The target was an MmcQ/YjbR family DNA-binding protein from Opitutaceae, or possibly one domain of it.

Target sequence: MAATLTLVRRLALALPEVTERLCHGTPTFYVRKKLMLRMWEDGETLVCKLPMELRDTLIDEAPDVFSTTDHYRDYPTVLINLNAVSPSVLATRITAAWREVAPAKLVAQHPTLST

Starting nanobody (VHH) binder, numbered sequentially along the chain: QVQLVESGGGLVQAGGSLRLSCAASGRTEYLLGVGWFRQAPGKEREIVGAISLILDTTYYADSVRGRVTISRDYAQNTVYLQMNSLKPEDTAVYYCAASLSSFKSRLLRPEGMNYWGQGTQVTVSS

All structures and binding outcomes described here were computed, and none was measured in an experiment.

The first candidate mutated binder aspartate 56 to threonine, in CDR2, and ranked worse than the starting design. Asp56 had formed hydrogen bonds with target Ser86 and Ser88, whereas threonine only grazed those serines and Val89. Its short, branched side chain probably could not reach the serine hydroxyls as the carboxylate had. The starting design remained the running best.

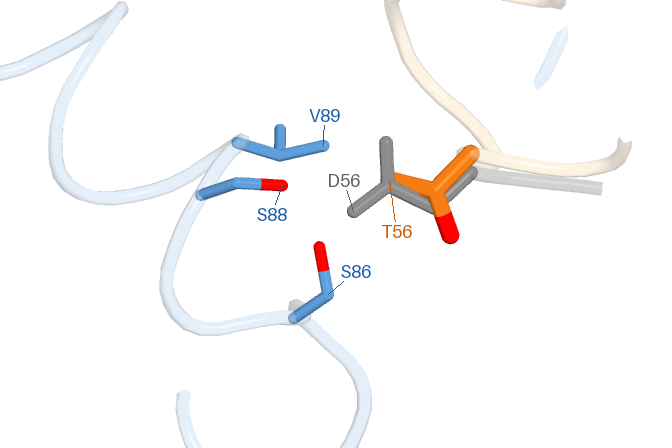
Binder aspartate 56 to threonine beside target Ser86, Ser88 and Val89, with the old side chain in gray, the new one in orange and target residues in blue. Here and below, any dashes link polar atoms that lie close in one sampled model; the discussion ignores those that don't recur across predictions.

The second candidate changed leucine 32 to glutamine in CDR1, and computed binding went down sharply. Binder Leu32 had rested against Thr57 and Leu58 on a target helix. With glutamine, the binder could not be placed reliably on the target, so no new contacts could be assigned. A polar amide was presumably a poor substitute for leucine on this largely nonpolar patch.

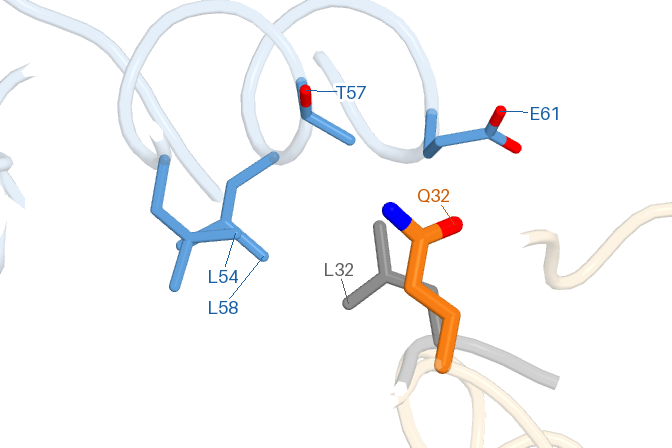
Binder leucine 32 to glutamine, with target Leu54, Thr57, Leu58 and Glu61.

Mutating serine 102 to phenylalanine in CDR3 had a strongly negative predicted effect. Binder Ser102 had been hydrogen-bonded to target Glu61 through both its backbone and its side chain, and the mutant gave no dependable model of the complex. Phenylalanine lacks the hydroxyl, and its ring may also have crowded a spot where the loop approached the target closely.

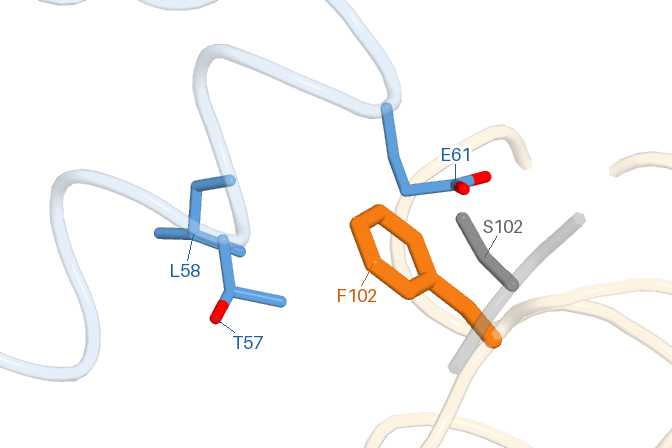
Binder serine 102 to phenylalanine, with target Thr57, Leu58 and Glu61.

The fourth candidate combined two CDR1 mutations, glutamate 29 to threonine and tyrosine 30 to phenylalanine, and was superior by the score. Binder Glu29 had made a salt bridge with target Arg99 and a backbone hydrogen bond to Arg93. Thr29 instead hydrogen-bonded to Arg99 and lay against target Pro51. Binder Phe30 kept the tyrosine's packing with target Pro51, Glu53 and Leu54 but lost its hydrogen bond to Glu53.

The closer fit around the target proline may have outweighed the lost polar interactions, although neither mutation could be credited alone. Both were carried forward in the new running best.

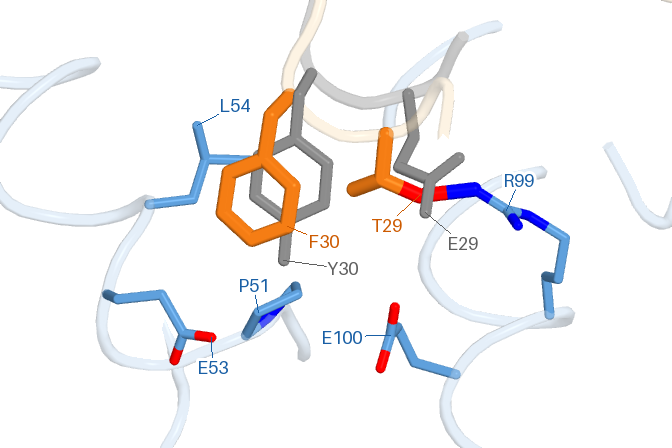
Binder glutamate 29 to threonine and tyrosine 30 to phenylalanine, with target Pro51, Glu53, Leu54, Arg99 and Glu100.

With leucine 55 changed to asparagine in CDR2, the next candidate ranked far worse than the running best. Binder Leu55 had sat against target Ala62, but asparagine left that contact and only brushed Val89. Binder Thr29 gained a backbone hydrogen bond to target Arg93, which did not compensate. The result suggested that the alanine was better matched by leucine's hydrocarbon than by a shorter, polar group.

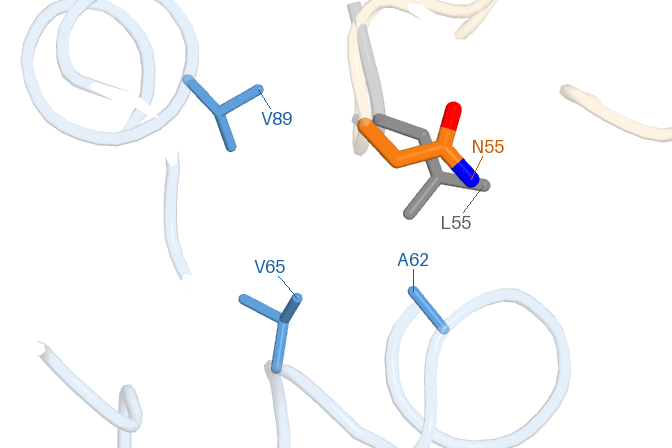
Binder leucine 55 to asparagine, with target Ala62, Val65 and Val89.

The sixth candidate paired leucine 32 to phenylalanine in CDR1 with serine 102 to lysine in CDR3, and it was far inferior by the score. In the running best, binder Leu32 contacted target Leu54 and Leu58, while Ser102 held its hydrogen bonds to target Glu61. The double mutant had no trustworthy binding arrangement. Either larger side chain might have disturbed the fit against the helix, and their effects could not be separated.

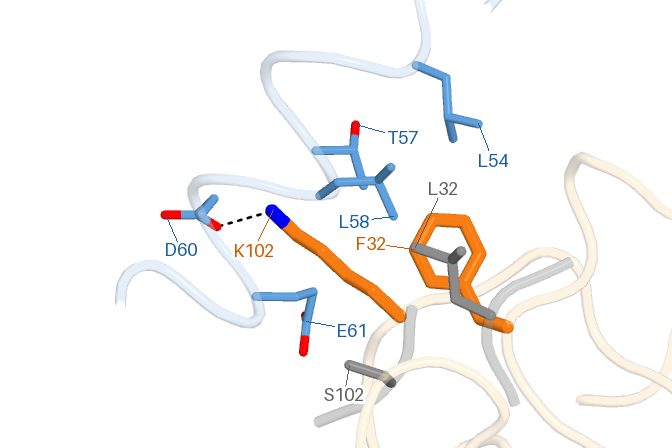
Binder leucine 32 to phenylalanine and serine 102 to lysine, with target Leu54, Thr57, Leu58, Asp60 and Glu61.

Changing leucine 55 to phenylalanine in CDR2 was expected to hurt binding greatly. The binder's leucine had contacted target Ala62, whereas the phenylalanine variant could not be positioned with confidence. Because the replacement was also hydrophobic, nonpolar character alone seemed insufficient here, and the size or shape of the side chain probably mattered too.

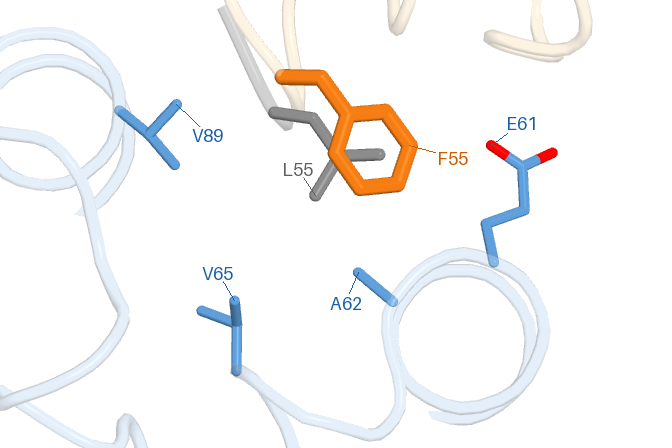
Binder leucine 55 to phenylalanine, with target Glu61, Ala62, Val65 and Val89.

The eighth candidate mutated serine 101 to lysine in CDR3, and computed binding went down. Binder Ser101 had hydrogen-bonded to target Glu61. Lysine lay against that glutamate without forming a hydrogen bond or salt bridge, and binder Asp56 gained packing with target Ser86. Despite its complementary charge, the long side chain apparently could not put its amine where the serine hydroxyl had been.

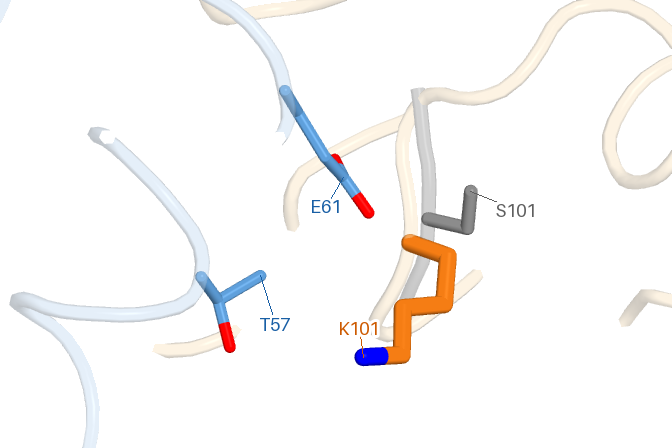
Binder serine 101 to lysine, with target Thr57 and Glu61.

For phenylalanine 103 to arginine, also in CDR3, the predicted effect was positive. Binder Phe103 had simply leaned on target Glu61. Arginine preserved that packing and added salt bridges with target Asp60 and Glu61. It likely suited this acidic stretch of helix because its hydrocarbon stem could stand in for the ring while its guanidinium group reached the carboxylates. Arg103 joined Thr29 and Phe30 in the running best.

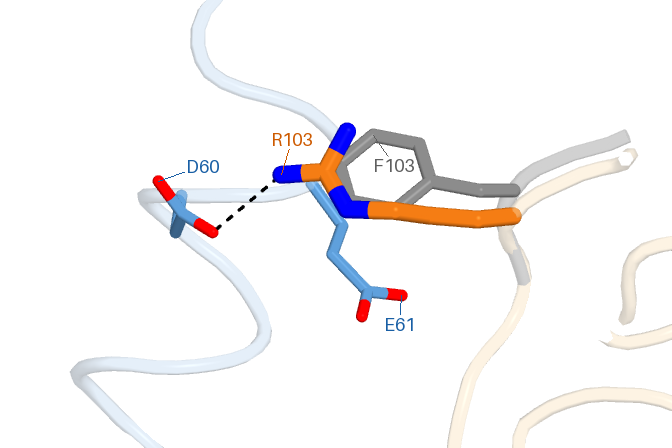
Binder phenylalanine 103 to arginine, with target Asp60 and Glu61.

The tenth candidate changed serine 101 to phenylalanine in CDR3 and ranked much worse. The binder's new ring made contact with target Thr57 and Glu61, but the serine's hydrogen bond to Glu61 was gone. As with lysine, added bulk did not make up for that bond, which pointed to a need for a small, well-placed donor.

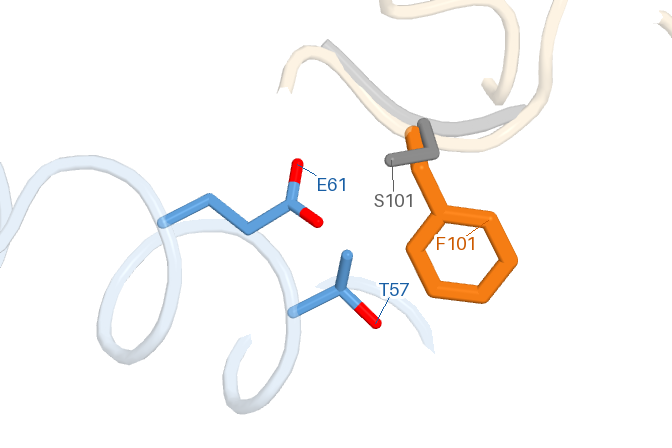
Binder serine 101 to phenylalanine, with target Thr57 and Glu61.

Computed binding went down steeply when phenylalanine 30 was mutated to valine in CDR1. The binder's ring had spanned target Pro51, Glu53 and Leu54, while valine retained only a marginal contact with Leu54. Neighboring Thr29 picked up a contact with target Ala96. Tyrosine and phenylalanine had both covered the whole patch, so valine was probably too small for it.

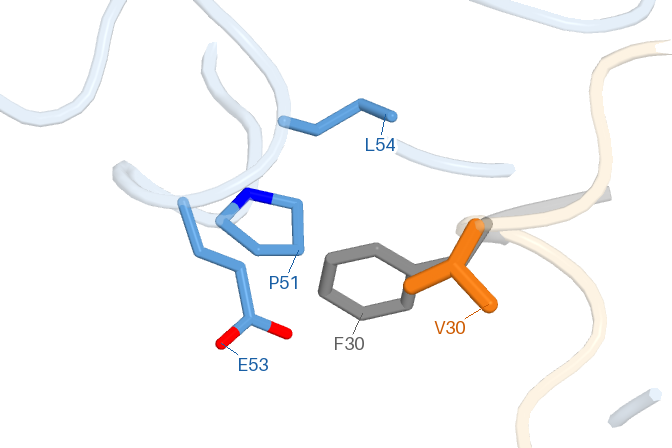
Binder phenylalanine 30 to valine, with target Pro51, Glu53 and Leu54.

The twelfth candidate, methionine 113 to glutamate in CDR3, was markedly inferior by the score. Neither side chain made a persistent contact with the target. Elsewhere, binder Leu32 lost target Leu54 and gained Glu61, and binder Thr28 lost its contact with target Thr115. Direct contacts did not explain the result, although the new charge may have altered how the binder's loops were supported.

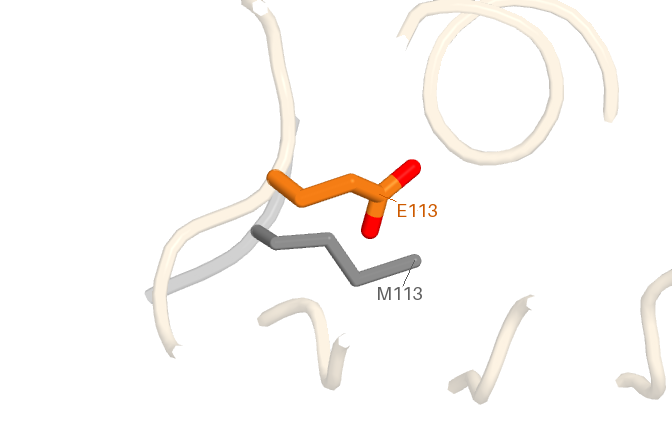
Binder methionine 113 to glutamate, with no target residue near enough to be drawn.

Replacing leucine 55 with tryptophan in CDR2 had a large negative predicted effect. In place of the contact between binder Leu55 and target Ala62, there was no reliable model of the complex. Together with the asparagine and phenylalanine results, this suggested a site suited to a medium-sized aliphatic side chain, with little tolerance for polarity or aromatic bulk.

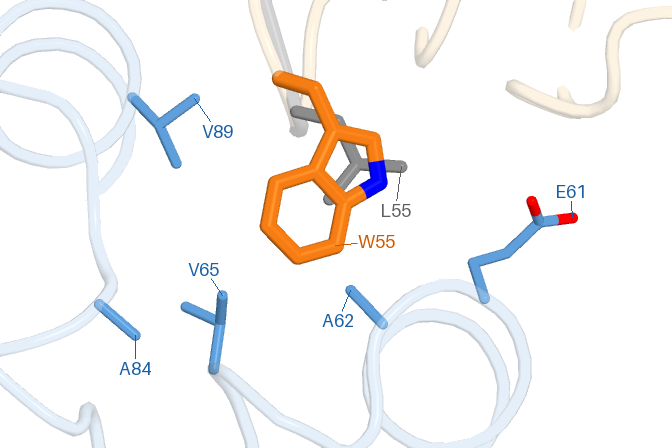
Binder leucine 55 to tryptophan, with target Glu61, Ala62, Val65, Ala84 and Val89.

The fourteenth candidate mutated aspartate 56 to tyrosine in CDR2, a change expected to hurt binding severely. In the running best, binder Asp56 hydrogen-bonded to target Ser86 and Ser88 and lay against Val89. The tyrosine variant's placement was too uncertain to interpret. Tyrosine can form hydrogen bonds, but its hydroxyl sits at the far end of a ring and probably could not reproduce the compact carboxylate's geometry.

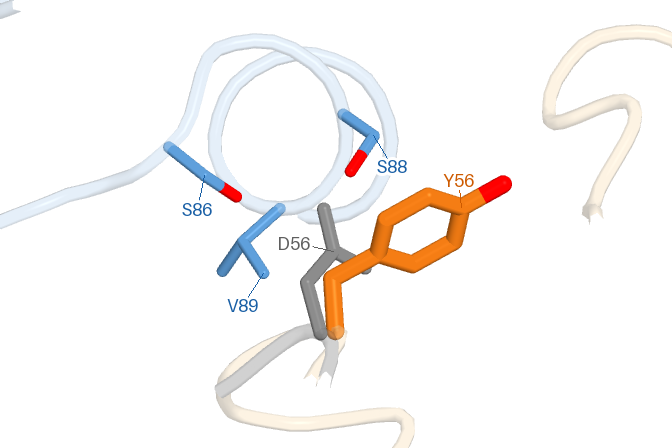
Binder aspartate 56 to tyrosine, with target Ser86, Ser88 and Val89.

A candidate carrying aspartate 56 to histidine ranked far worse than the running best. Binder His56 kept a hydrogen bond to target Ser88 and contacted Ser88 and Val89, but the bond to Ser86 was lost. Binder Leu32 also came away from target Leu54 and Leu58, and binder Ile54 from target Ala62. The ring may thus have displaced the binder enough to loosen its hydrophobic contacts. None of the replacements tried had been shown to engage both serines as aspartate did.

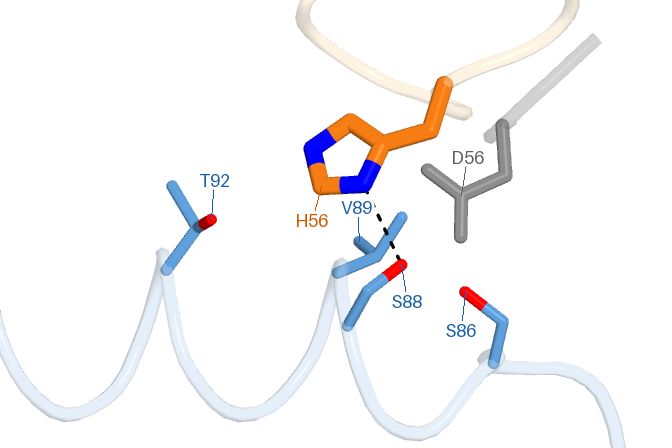
Binder aspartate 56 to histidine, with target Ser86, Ser88, Val89 and Thr92.

The sixteenth candidate changed arginine 27 to tyrosine in CDR1, and computed binding went up. Binder Arg27 had made no lasting contact with the target. Tyrosine settled against target Glu100, a helical residue, and formed a hydrogen bond with it. The rigid ring plausibly offered a packing surface and a well-positioned donor that the flexible arginine had not, despite its favorable charge. Tyr27 was added to the running best.

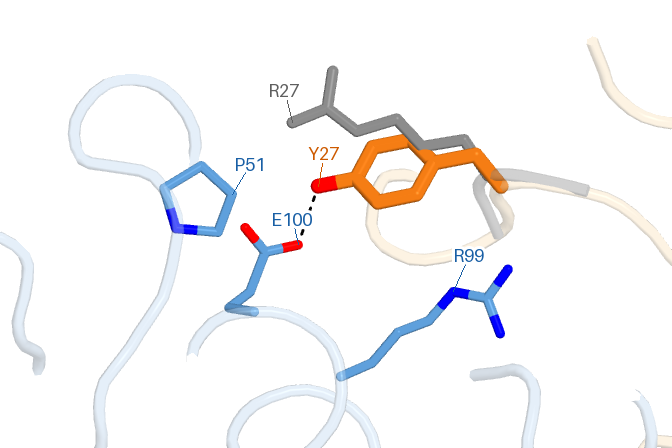
Binder arginine 27 to tyrosine, with target Pro51, Arg99 and Glu100.

Mutating leucine 100 to tryptophan in CDR3 left the ranking essentially unchanged. Both binder side chains only skimmed target Thr57, and framework residue Asn77 lost its contact with target Thr115. The larger ring apparently found no additional target surface to cover, and the mutation was not carried forward.

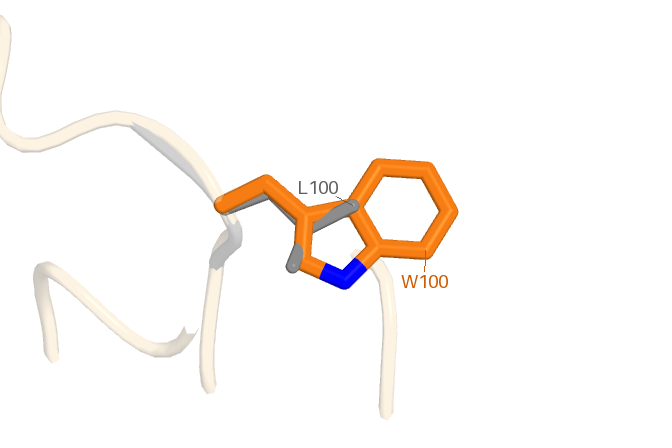
Binder leucine 100 to tryptophan, with no target residue within drawing distance.

The best design overall was the sixteenth candidate, which carried arginine 27 to tyrosine, glutamate 29 to threonine, tyrosine 30 to phenylalanine and phenylalanine 103 to arginine. It ranked far better than the starting design, and its interface was predicted with confidence.

Final binder sequence: QVQLVESGGGLVQAGGSLRLSCAASGYTTFLLGVGWFRQAPGKEREIVGAISLILDTTYYADSVRGRVTISRDYAQNTVYLQMNSLKPEDTAVYYCAASLSSRKSRLLRPEGMNYWGQGTQVTVSS

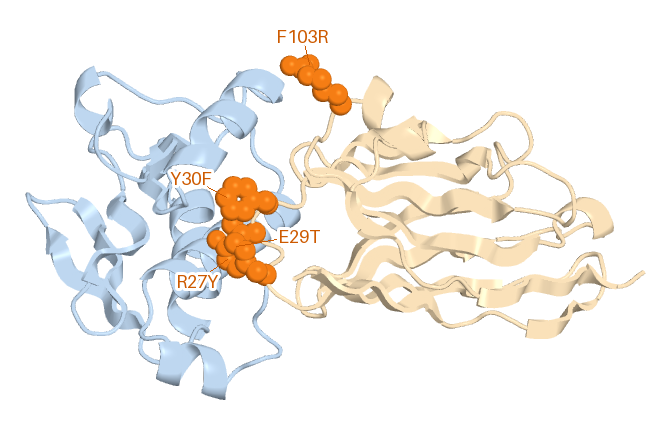
The whole final complex, with the target in pale blue, the binder in pale orange and the side chains that differ from the start as orange spheres.

The predictions favored a binder that covered the target's surface from Pro51 to Ala62 with closely fitted hydrophobic side chains. Binder position 30 called for an aromatic ring over target Pro51, Glu53 and Leu54. Leucine was preferred at position 32, against target Leu54, Thr57 and Leu58, and at position 55, against target Ala62. Binder Ile54, which was never varied, contacted target Leu58, Glu61, Ala62 and Phe66.

Around this surface, the predictions favored precisely placed polar groups. Target Glu61 was best served by small serine donors at binder positions 101 and 102, with Arg103 bridging to it and to Asp60. Target Ser86 and Ser88 were best matched by binder Asp56, and target Glu100 by binder Tyr27. Binder Thr29, favored only in combination with Phe30, ended up against target Pro51 with a backbone hydrogen bond to Arg93. The framework also contributed untested contacts: Arg72 with target Thr92, Tyr74 with Ser88 and Ala91, and Asn77 with Thr115.

The predictions argued against polar amides at binder positions 32 and 55, a small side chain at 30, and bulky rings at 55, 56, 101 and 102. They also disfavored threonine at 56 and glutamate in place of Met113, even though the methionine had no stable target contact. Opposite charge alone was not enough: a basic side chain was favored at binder position 103, where it formed salt bridges, but not at 27 or 101, where it formed none.